Biochemist: What is the target, and where does the binder sit?

Structural biologist: The target is VP5. A nanobody covers a hydrophobic patch bordered by an acidic loop and a lysine. All structures and outcomes here come from computation, and none from measurement.

Biochemist: The target sequence is: MKLYSVYDKKSMIYGQIMTCQDEIQAKRLFERAVNDDETMLFHYPEDFVLVEICDFDEHTGNITTMPMPKQILEAQACFPIEK

The starting nanobody is: DVQLVESGGGLVQAGGSLRLSCAASGFTVDDYFMYWGRQAPGKGREWVSGIEPRDDDAAYASSVKGRFTISRDNAKNTLYLQMNNLKPEDTALYYCVKAELDDNNGLFFKFKRRYWGQGTQVTVSS

The two are predicted to dock like this:
């Protein structure tokens, strides 16, 4: 399974880590958050990007990393939901 | 106690300008995420513009970029929205918001708490 986070390009900090089985699930959760006006992502979409941090092998416990987190989806590519 | 009081709304013709003010008390505006939102009749709330703590960089909704300017005056503890080249579709109740994050920013940078003003009405006639 993969670990994901959201990177704040302005403050240069990573948010709370979450686990997802695949990138499709991670994108869905991220897009839903971007459309939630209770998040920074909704209000400042130019500053946030969904990233993949590492791969966790749930059979062996091994963690596989990359030289740097992989950028998956910019918040500004998603639209807020209007009520 | 946290209080946000908006002012500066009114009736203006299309192409005109207004400056909205949000006088804050109970906290320092420079220390928190602050933004302007608006709500037109029969529509949901729309984020308009925001400004991050201790930073002059601002963000704008695409519908207002180039026409509106957010700013703050730390000496007066007040948030401003300069609105130029107003259009009838800008007609709405405008409100300012103080937003708080958790100490660790939480999942998806979700706000822990928000405080709202009562709003100031802006009406743009054709």
């Amino acid at each position: 399974m993969k670990l994901y986070s959201v990177y704040d390009k302005k403050s240069m900090i990573y948010g709370q880590i979450m686990t997802c089985q695949d990138e499709i699930q991670a994108k869905r959760l991220f897009e839903r958050a971007v459309n939630d006006d209770e998040t920074m992502l909704f209000h400042y979409p130019e500053d946030f990007v969904l990233v993949e941090i590492c791969d966790f092998d749930e059979h062996t416990g091994n963690i596989t990393t990359m030289p740097m987190p992989k950028q998956i989806l910019e918040a500004q590519a998603c639209f807020p939901i209007e009520k | 106690d946290v209080q946000l009081v908006e002012s500066g709304g009114g009736l203006v013709q299309a192409g005109g300008s207004l400056r909205l003010s949000c006088a804050a008390s109970g906290f320092t505006v420079d220390d928190y995420f602050m933004y302007w939102g608006r709500q037109a009749p029969g529509k949901g709330r729309e984020w308009v513009s925001g400004i991050e703590p201790r930073d002059d960089d601002a963000a704008y909704a695409s519908s207002v970029k180039g026409r509106f300017t957010i700013s703050r005056d730390n000496a007066k503890n007040t948030l401003y929205l300069q609105m130029n080249n107003l259009k009838p579709e800008d007609t709405a109740l405008y409100y300012c918001v103080k937003a708080e994050l958790d100490d660790n920013n939480g999942l998806f940078f979700k706000f822990k708490r928000r405080y709202w003003g009562q709003g100031t009405q802006v009406t743009v006639s054709s």

How do they meet?

Structural biologist: The binder's CDR3 lays Phe108 and Phe109 on the patch, around target Val6 and Leu41, and follows the loop around target Glu38. CDR1 and CDR2 lie near target Lys10, His43 and Tyr44.

Biochemist: What happens with binder Tyr35 to Leu and Asp55 to Pro?

Structural biologist: The pair is predicted to be helpful and becomes the baseline. Position 35 in CDR1 gives up packing against target His43, and position 55 in CDR2 loses its salt bridge to target Lys10, while binder Glu52 gains contact with target Met40. These contacts don't clearly explain the gain, and neither change can be credited alone.

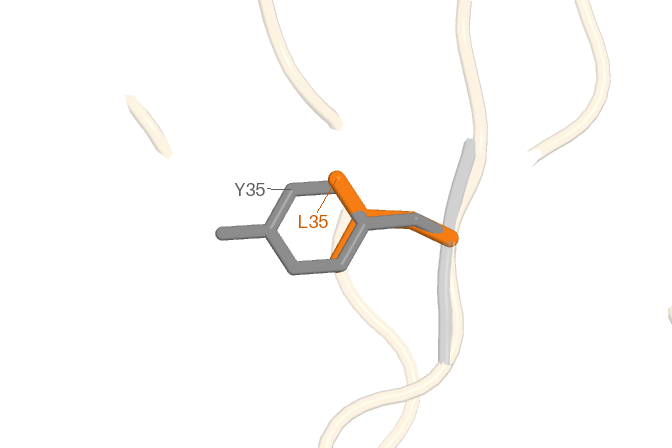
Tyr35 to Leu, with the old binder overlaid on the new pose, the old side chain gray and the new orange; target residues, blue elsewhere, are too distant to appear. The close-ups each come from a single predicted structure, whose polar contacts are dashed; the text goes by what most predictions agree on, which may be fewer bonds.

Biochemist: And Asp57 to Leu with Phe109 to Gln?

Structural biologist: This mutant is expected to be a much weaker binder, with no reliable placement. Asp57 in CDR2 pairs with target Lys10, and Phe109 nestles among target Val6, Met40, Leu41 and Phe48. Losing the charge or putting an amide among those hydrophobic groups could each be responsible.

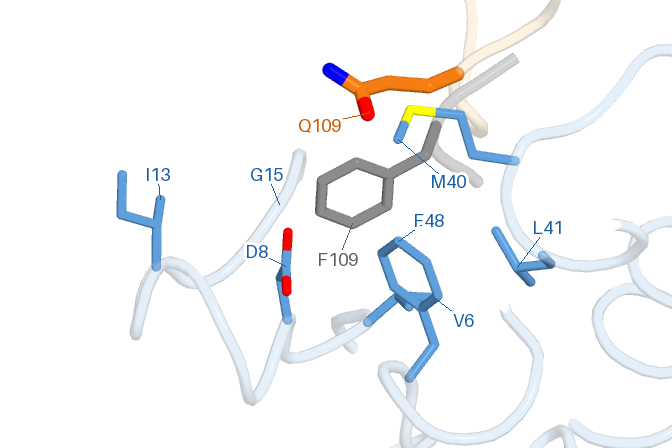
Phe109 to Gln, with target Val6, Met40, Leu41 and Phe48.

Biochemist: What about Gly106 to Asp with Phe109 to Tyr?

Structural biologist: Together they are computed to be unfavorable. Position 106 in CDR3 loses its backbone hydrogen bond to target Gln16. Tyr109 keeps most of the ring's packing and adds hydrogen bonds to the backbone of target Val6 and Gly15, so this mutant leaves the cause open.

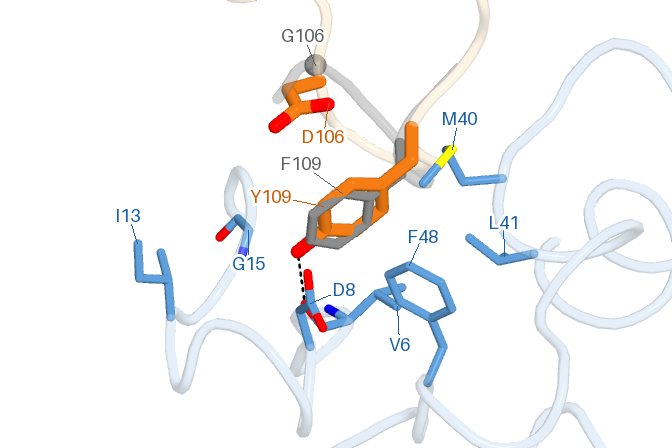
Phe109 to Tyr and Gly106 to Asp, with target Val6, Gly15 and Met40.

Biochemist: Phe108 to Tyr?

Structural biologist: That is predicted to be very harmful, and the pose becomes uncertain. Phe108 sits among target Val6, Met18, Leu29, Phe30, Ala33 and Leu41. Such nonpolar surroundings probably offer a hydroxyl little to replace the water it sheds.

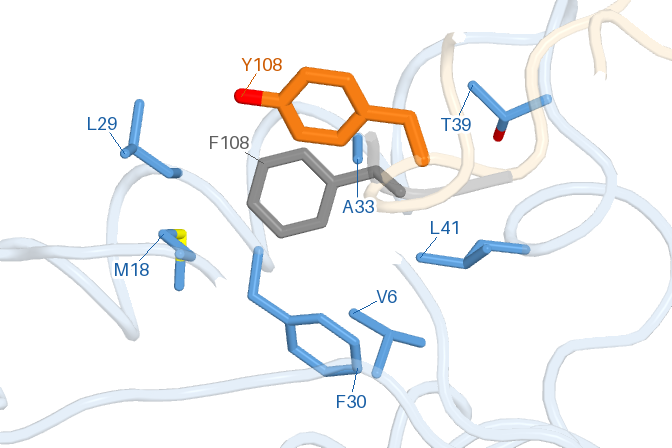
Phe108 to Tyr, among target Met18, Leu29, Phe30 and Ala33.

Biochemist: How does Ile51 to Leu fare?

Structural biologist: It is expected to be a much stronger binder and is the new baseline. Either residue in this CDR2 position only grazes target Tyr44. Binder Ser62 gains a hydrogen bond to the backbone of target Lys83, while some contacts with target His43 disappear. That hardly explains so large a gain; leucine may seat the loop differently.

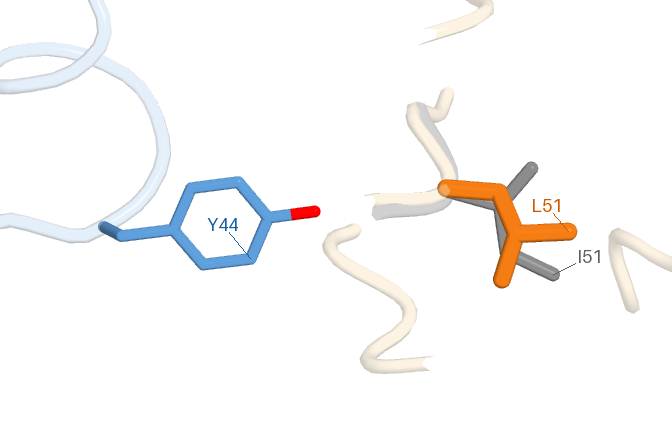
Ile51 to Leu, near target Tyr44.

Biochemist: And Glu52 to Tyr?

Structural biologist: The change is computed to be unfavorable. Tyrosine preserves this CDR2 position's contacts with target Met40 and Tyr44 but loses the salt bridge to target Lys10. That pairing apparently outweighs any repulsion from target Asp47.

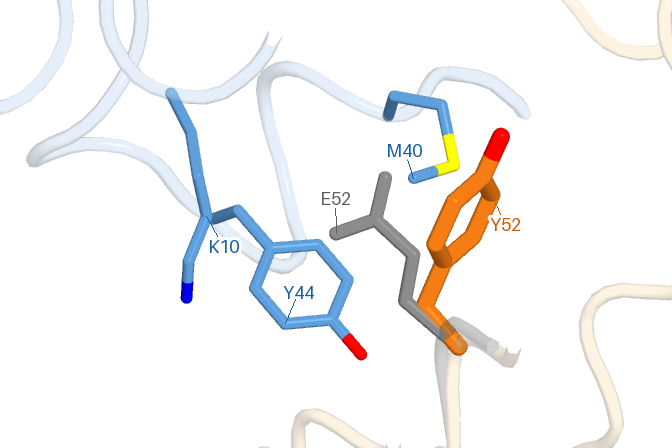
Glu52 to Tyr, with target Lys10, Met40 and Tyr44.

Biochemist: What if Phe109 and Phe111 both go to Lys?

Structural biologist: A far weaker binder is expected, without a dependable pose. Phe109 normally covers the hydrophobic patch, and Phe111, also in CDR3, rests along target Glu38, Thr39 and Met40. Losing both rings and burying charge is probably costly.

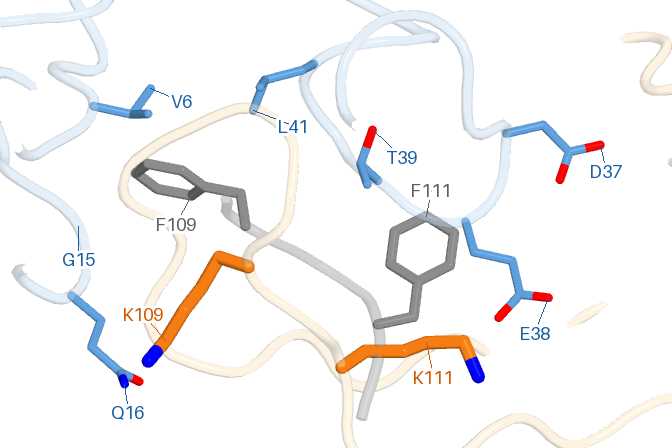
Phe109 to Lys and Phe111 to Lys, overlaid on the earlier pose, with target Val6, Glu38 and Leu41.

Biochemist: Leu35 to Arg with Leu51 to Val?

Structural biologist: The combination is computed to be strongly unfavorable. Where Leu35 only brushes target His43, arginine forms a salt bridge with target Glu38 and a hydrogen bond to the backbone of target Asp37. Val51, like leucine, scarcely reaches target Tyr44.

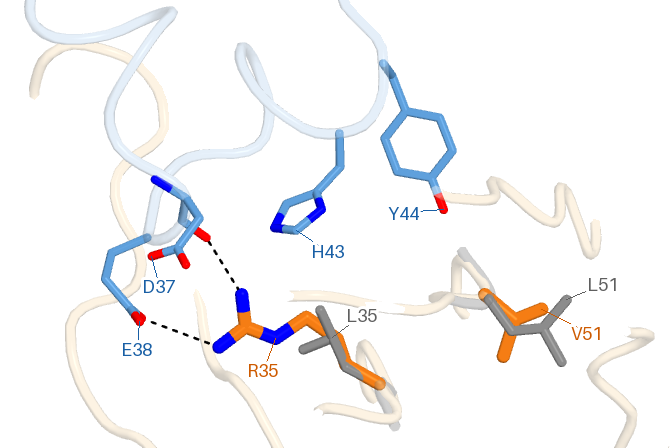
Leu35 to Arg and Leu51 to Val, with target Asp37, Glu38, His43 and Tyr44.

Biochemist: And Leu35 to Arg alone?

Structural biologist: It too is predicted to be very harmful, so arginine suffices for the damage. It makes the same new bonds, while binder Ser62 and Gly106 lose theirs. Perhaps accommodating a long, charged side chain here costs more than a salt bridge repays.

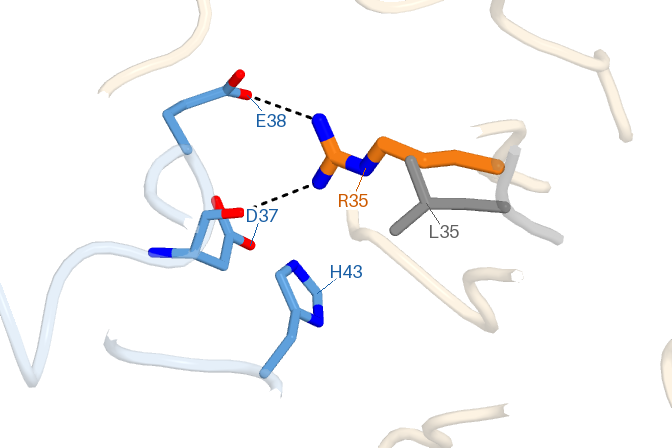
Leu35 to Arg, with target Asp37, Glu38 and His43.

Biochemist: What does Arg114 to Thr do?

Structural biologist: It is computed to be favorable and joins the baseline. This CDR3 position surrenders its salt bridge to target Glu38, while the binder's framework Trp47 leaves target Phe42 and gains packing and hydrogen bonds with target Asp37. That rearrangement may more than compensate.

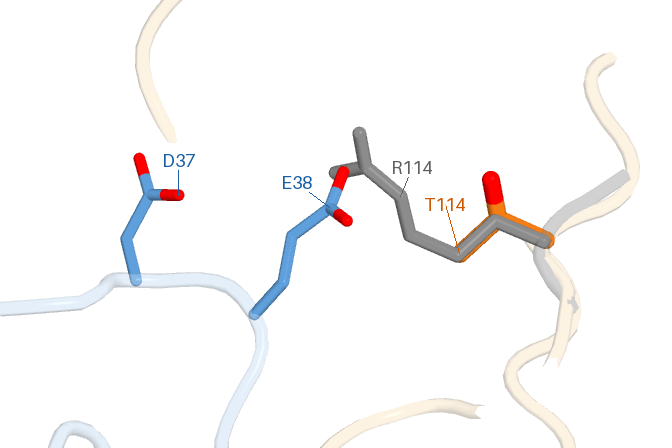
Arg114 to Thr, near target Asp37 and Glu38.

Biochemist: Gly106 to Phe?

Structural biologist: This mutant is expected to be a weaker binder. It trades the backbone hydrogen bond to target Gln16 for packing against target Gly15. The loop may need glycine's small size or flexibility, which would also fit the earlier aspartate mutant.

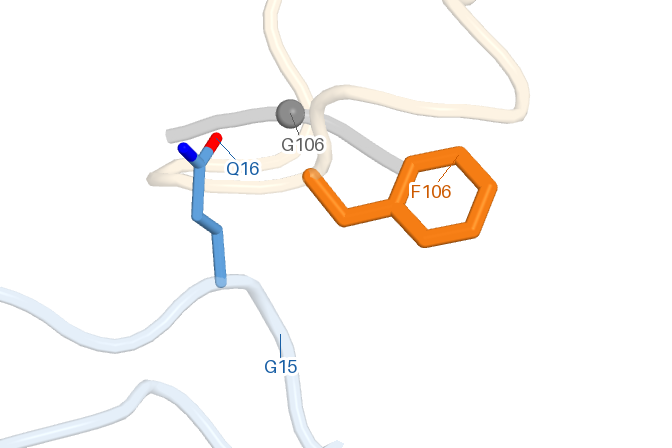
Gly106 to Phe, beside target Gly15 and Gln16.

Biochemist: How about Phe33 to Leu with Phe108 to Tyr?

Structural biologist: The pair is predicted to be harmful. In CDR1, Leu33 keeps target Tyr44 but loses the ring's contacts with target Met40 and His43. Tyr108 stays in its pocket this time, though without touching target Leu41. Either change could contribute.

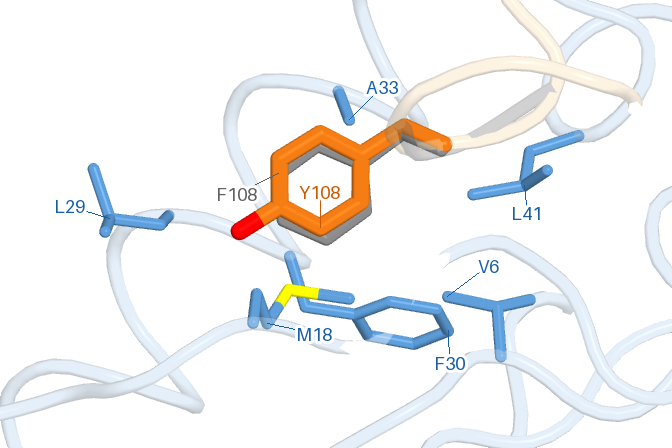
Phe108 to Tyr, with target Val6, Met18, Phe30 and Leu41.

Biochemist: And Leu101 to Met with Leu107 to Val?

Structural biologist: A stronger binder is expected, and both CDR3 changes enter the baseline. Met101 lies against target Met40 as leucine does. Val107 keeps target Met18 and replaces a backbone hydrogen bond to target Gln16 with packing. The fit may be closer, but the contributions can't be separated.

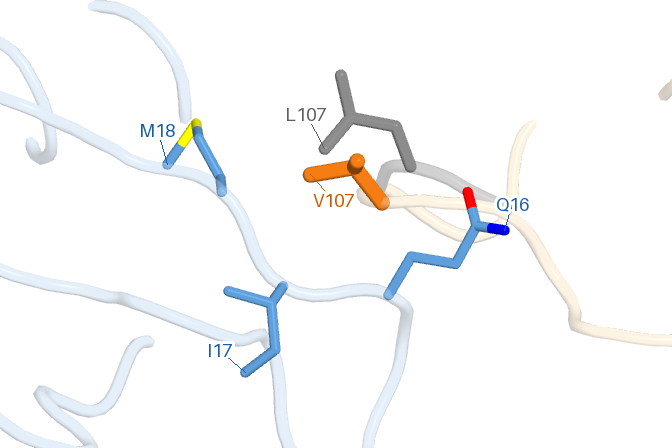
Leu107 to Val, with target Gln16, Ile17 and Met18.

Biochemist: Ala58 to Val with Phe111 to Glu?

Structural biologist: These are computed to be highly unfavorable, leaving no trustworthy pose. Ala58 in CDR2 hardly meets target Tyr44, whereas Phe111 lies along the acidic loop. Glutamate would remove the ring and could repel target Glu38, although valine may share the blame.

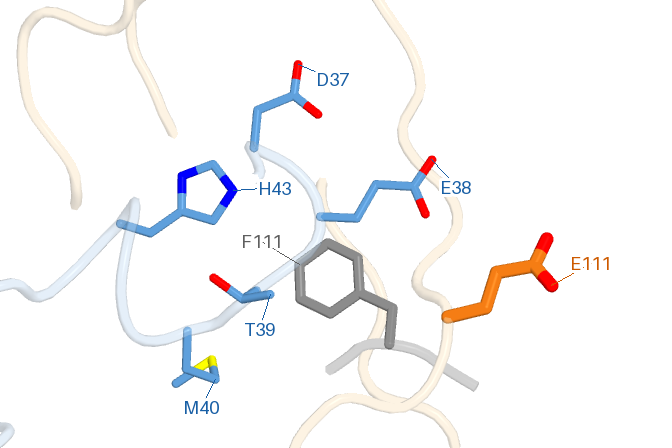
Phe111 to Glu, with target Asp37, Glu38, Thr39 and Met40.

Biochemist: What about Asp57 to Arg with Asn104 to Asp?

Structural biologist: That combination is predicted to be harmful. Arg57 gains a salt bridge to target Asp47 but puts positive charge beside target Lys10, the aspartate's partner. Asp104 in CDR3 turns a glancing contact with target Gln16 into a hydrogen bond and packing. As at binder position 52, pairing with the lysine may matter more.

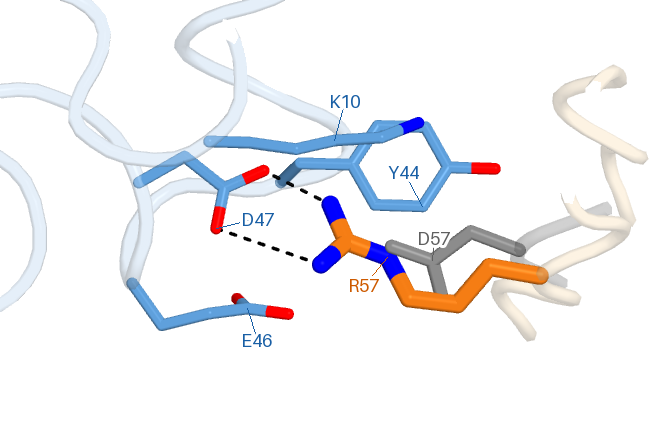
Asp57 to Arg, with target Lys10, Tyr44 and Asp47.

Biochemist: Leu35 to Thr?

Structural biologist: It is computed to be unfavorable. The faint contact with target His43 goes, and binder Trp47 abandons target Asp37 for target Phe42. Leucine may act indirectly, by supporting that tryptophan.

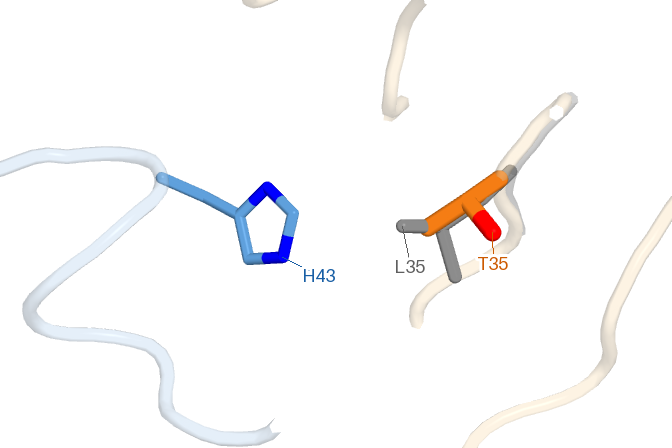
Leu35 to Thr, near target His43.

Biochemist: And Phe109 to Tyr alone?

Structural biologist: It is predicted to be harmless, about level with the baseline, which keeps phenylalanine. Tyrosine retains the main hydrophobic contacts, loses packing against target Asp8 and Gly15, and hydrogen-bonds to the backbone of target Val6. This points to Gly106 to Asp as the problem in the earlier pair, though the baseline differs. Binder Gly106 also loses its hydrogen bond here, so that bond alone seems not to explain glycine's value.

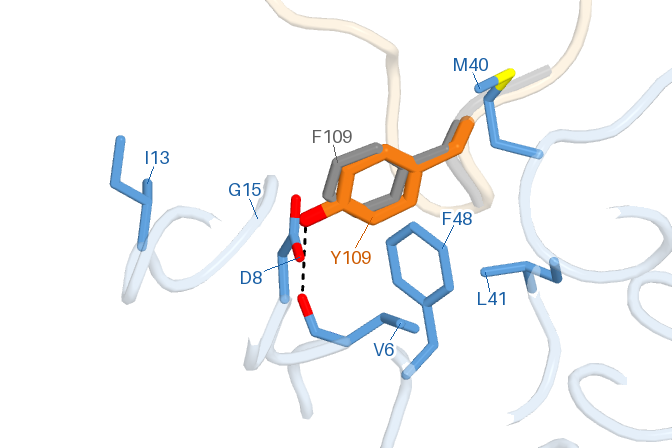
Phe109 to Tyr, with target Val6, Met40, Leu41 and Phe48.

Biochemist: Which design comes out best?

Structural biologist: The one carrying Tyr35 to Leu, Ile51 to Leu, Asp55 to Pro, Leu101 to Met, Leu107 to Val and Arg114 to Thr. It is expected to be a much stronger binder than the start, with a confidently predicted interface.

Its sequence is: DVQLVESGGGLVQAGGSLRLSCAASGFTVDDYFMLWGRQAPGKGREWVSGLEPRPDDAAYASSVKGRFTISRDNAKNTLYLQMNNLKPEDTALYYCVKAEMDDNNGVFFKFKRTYWGQGTQVTVSS

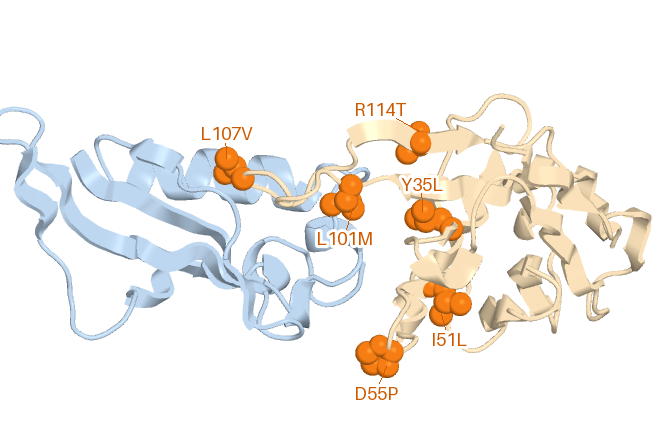
The final complex, with the target pale blue, the binder pale orange and the side chains that differ from the start as orange spheres.

Biochemist: So what does this target want from a binder?

Structural biologist: The predictions favor an aromatic CDR3 core: phenylalanine at 108, phenylalanine or tyrosine at 109, and probably phenylalanine at 111, which is only ever changed alongside another position. Around that core they favor glycine at 106, acids at 52 and 57 facing target Lys10, and Met101 with Val107. They also favor leucine at 35 and 51 and threonine at 114, despite little direct contact.

They disfavor a hydroxyl at 108, charged or amide replacements for the core rings, bulk at 106, and threonine or arginine at 35, even when the arginine makes a new salt bridge.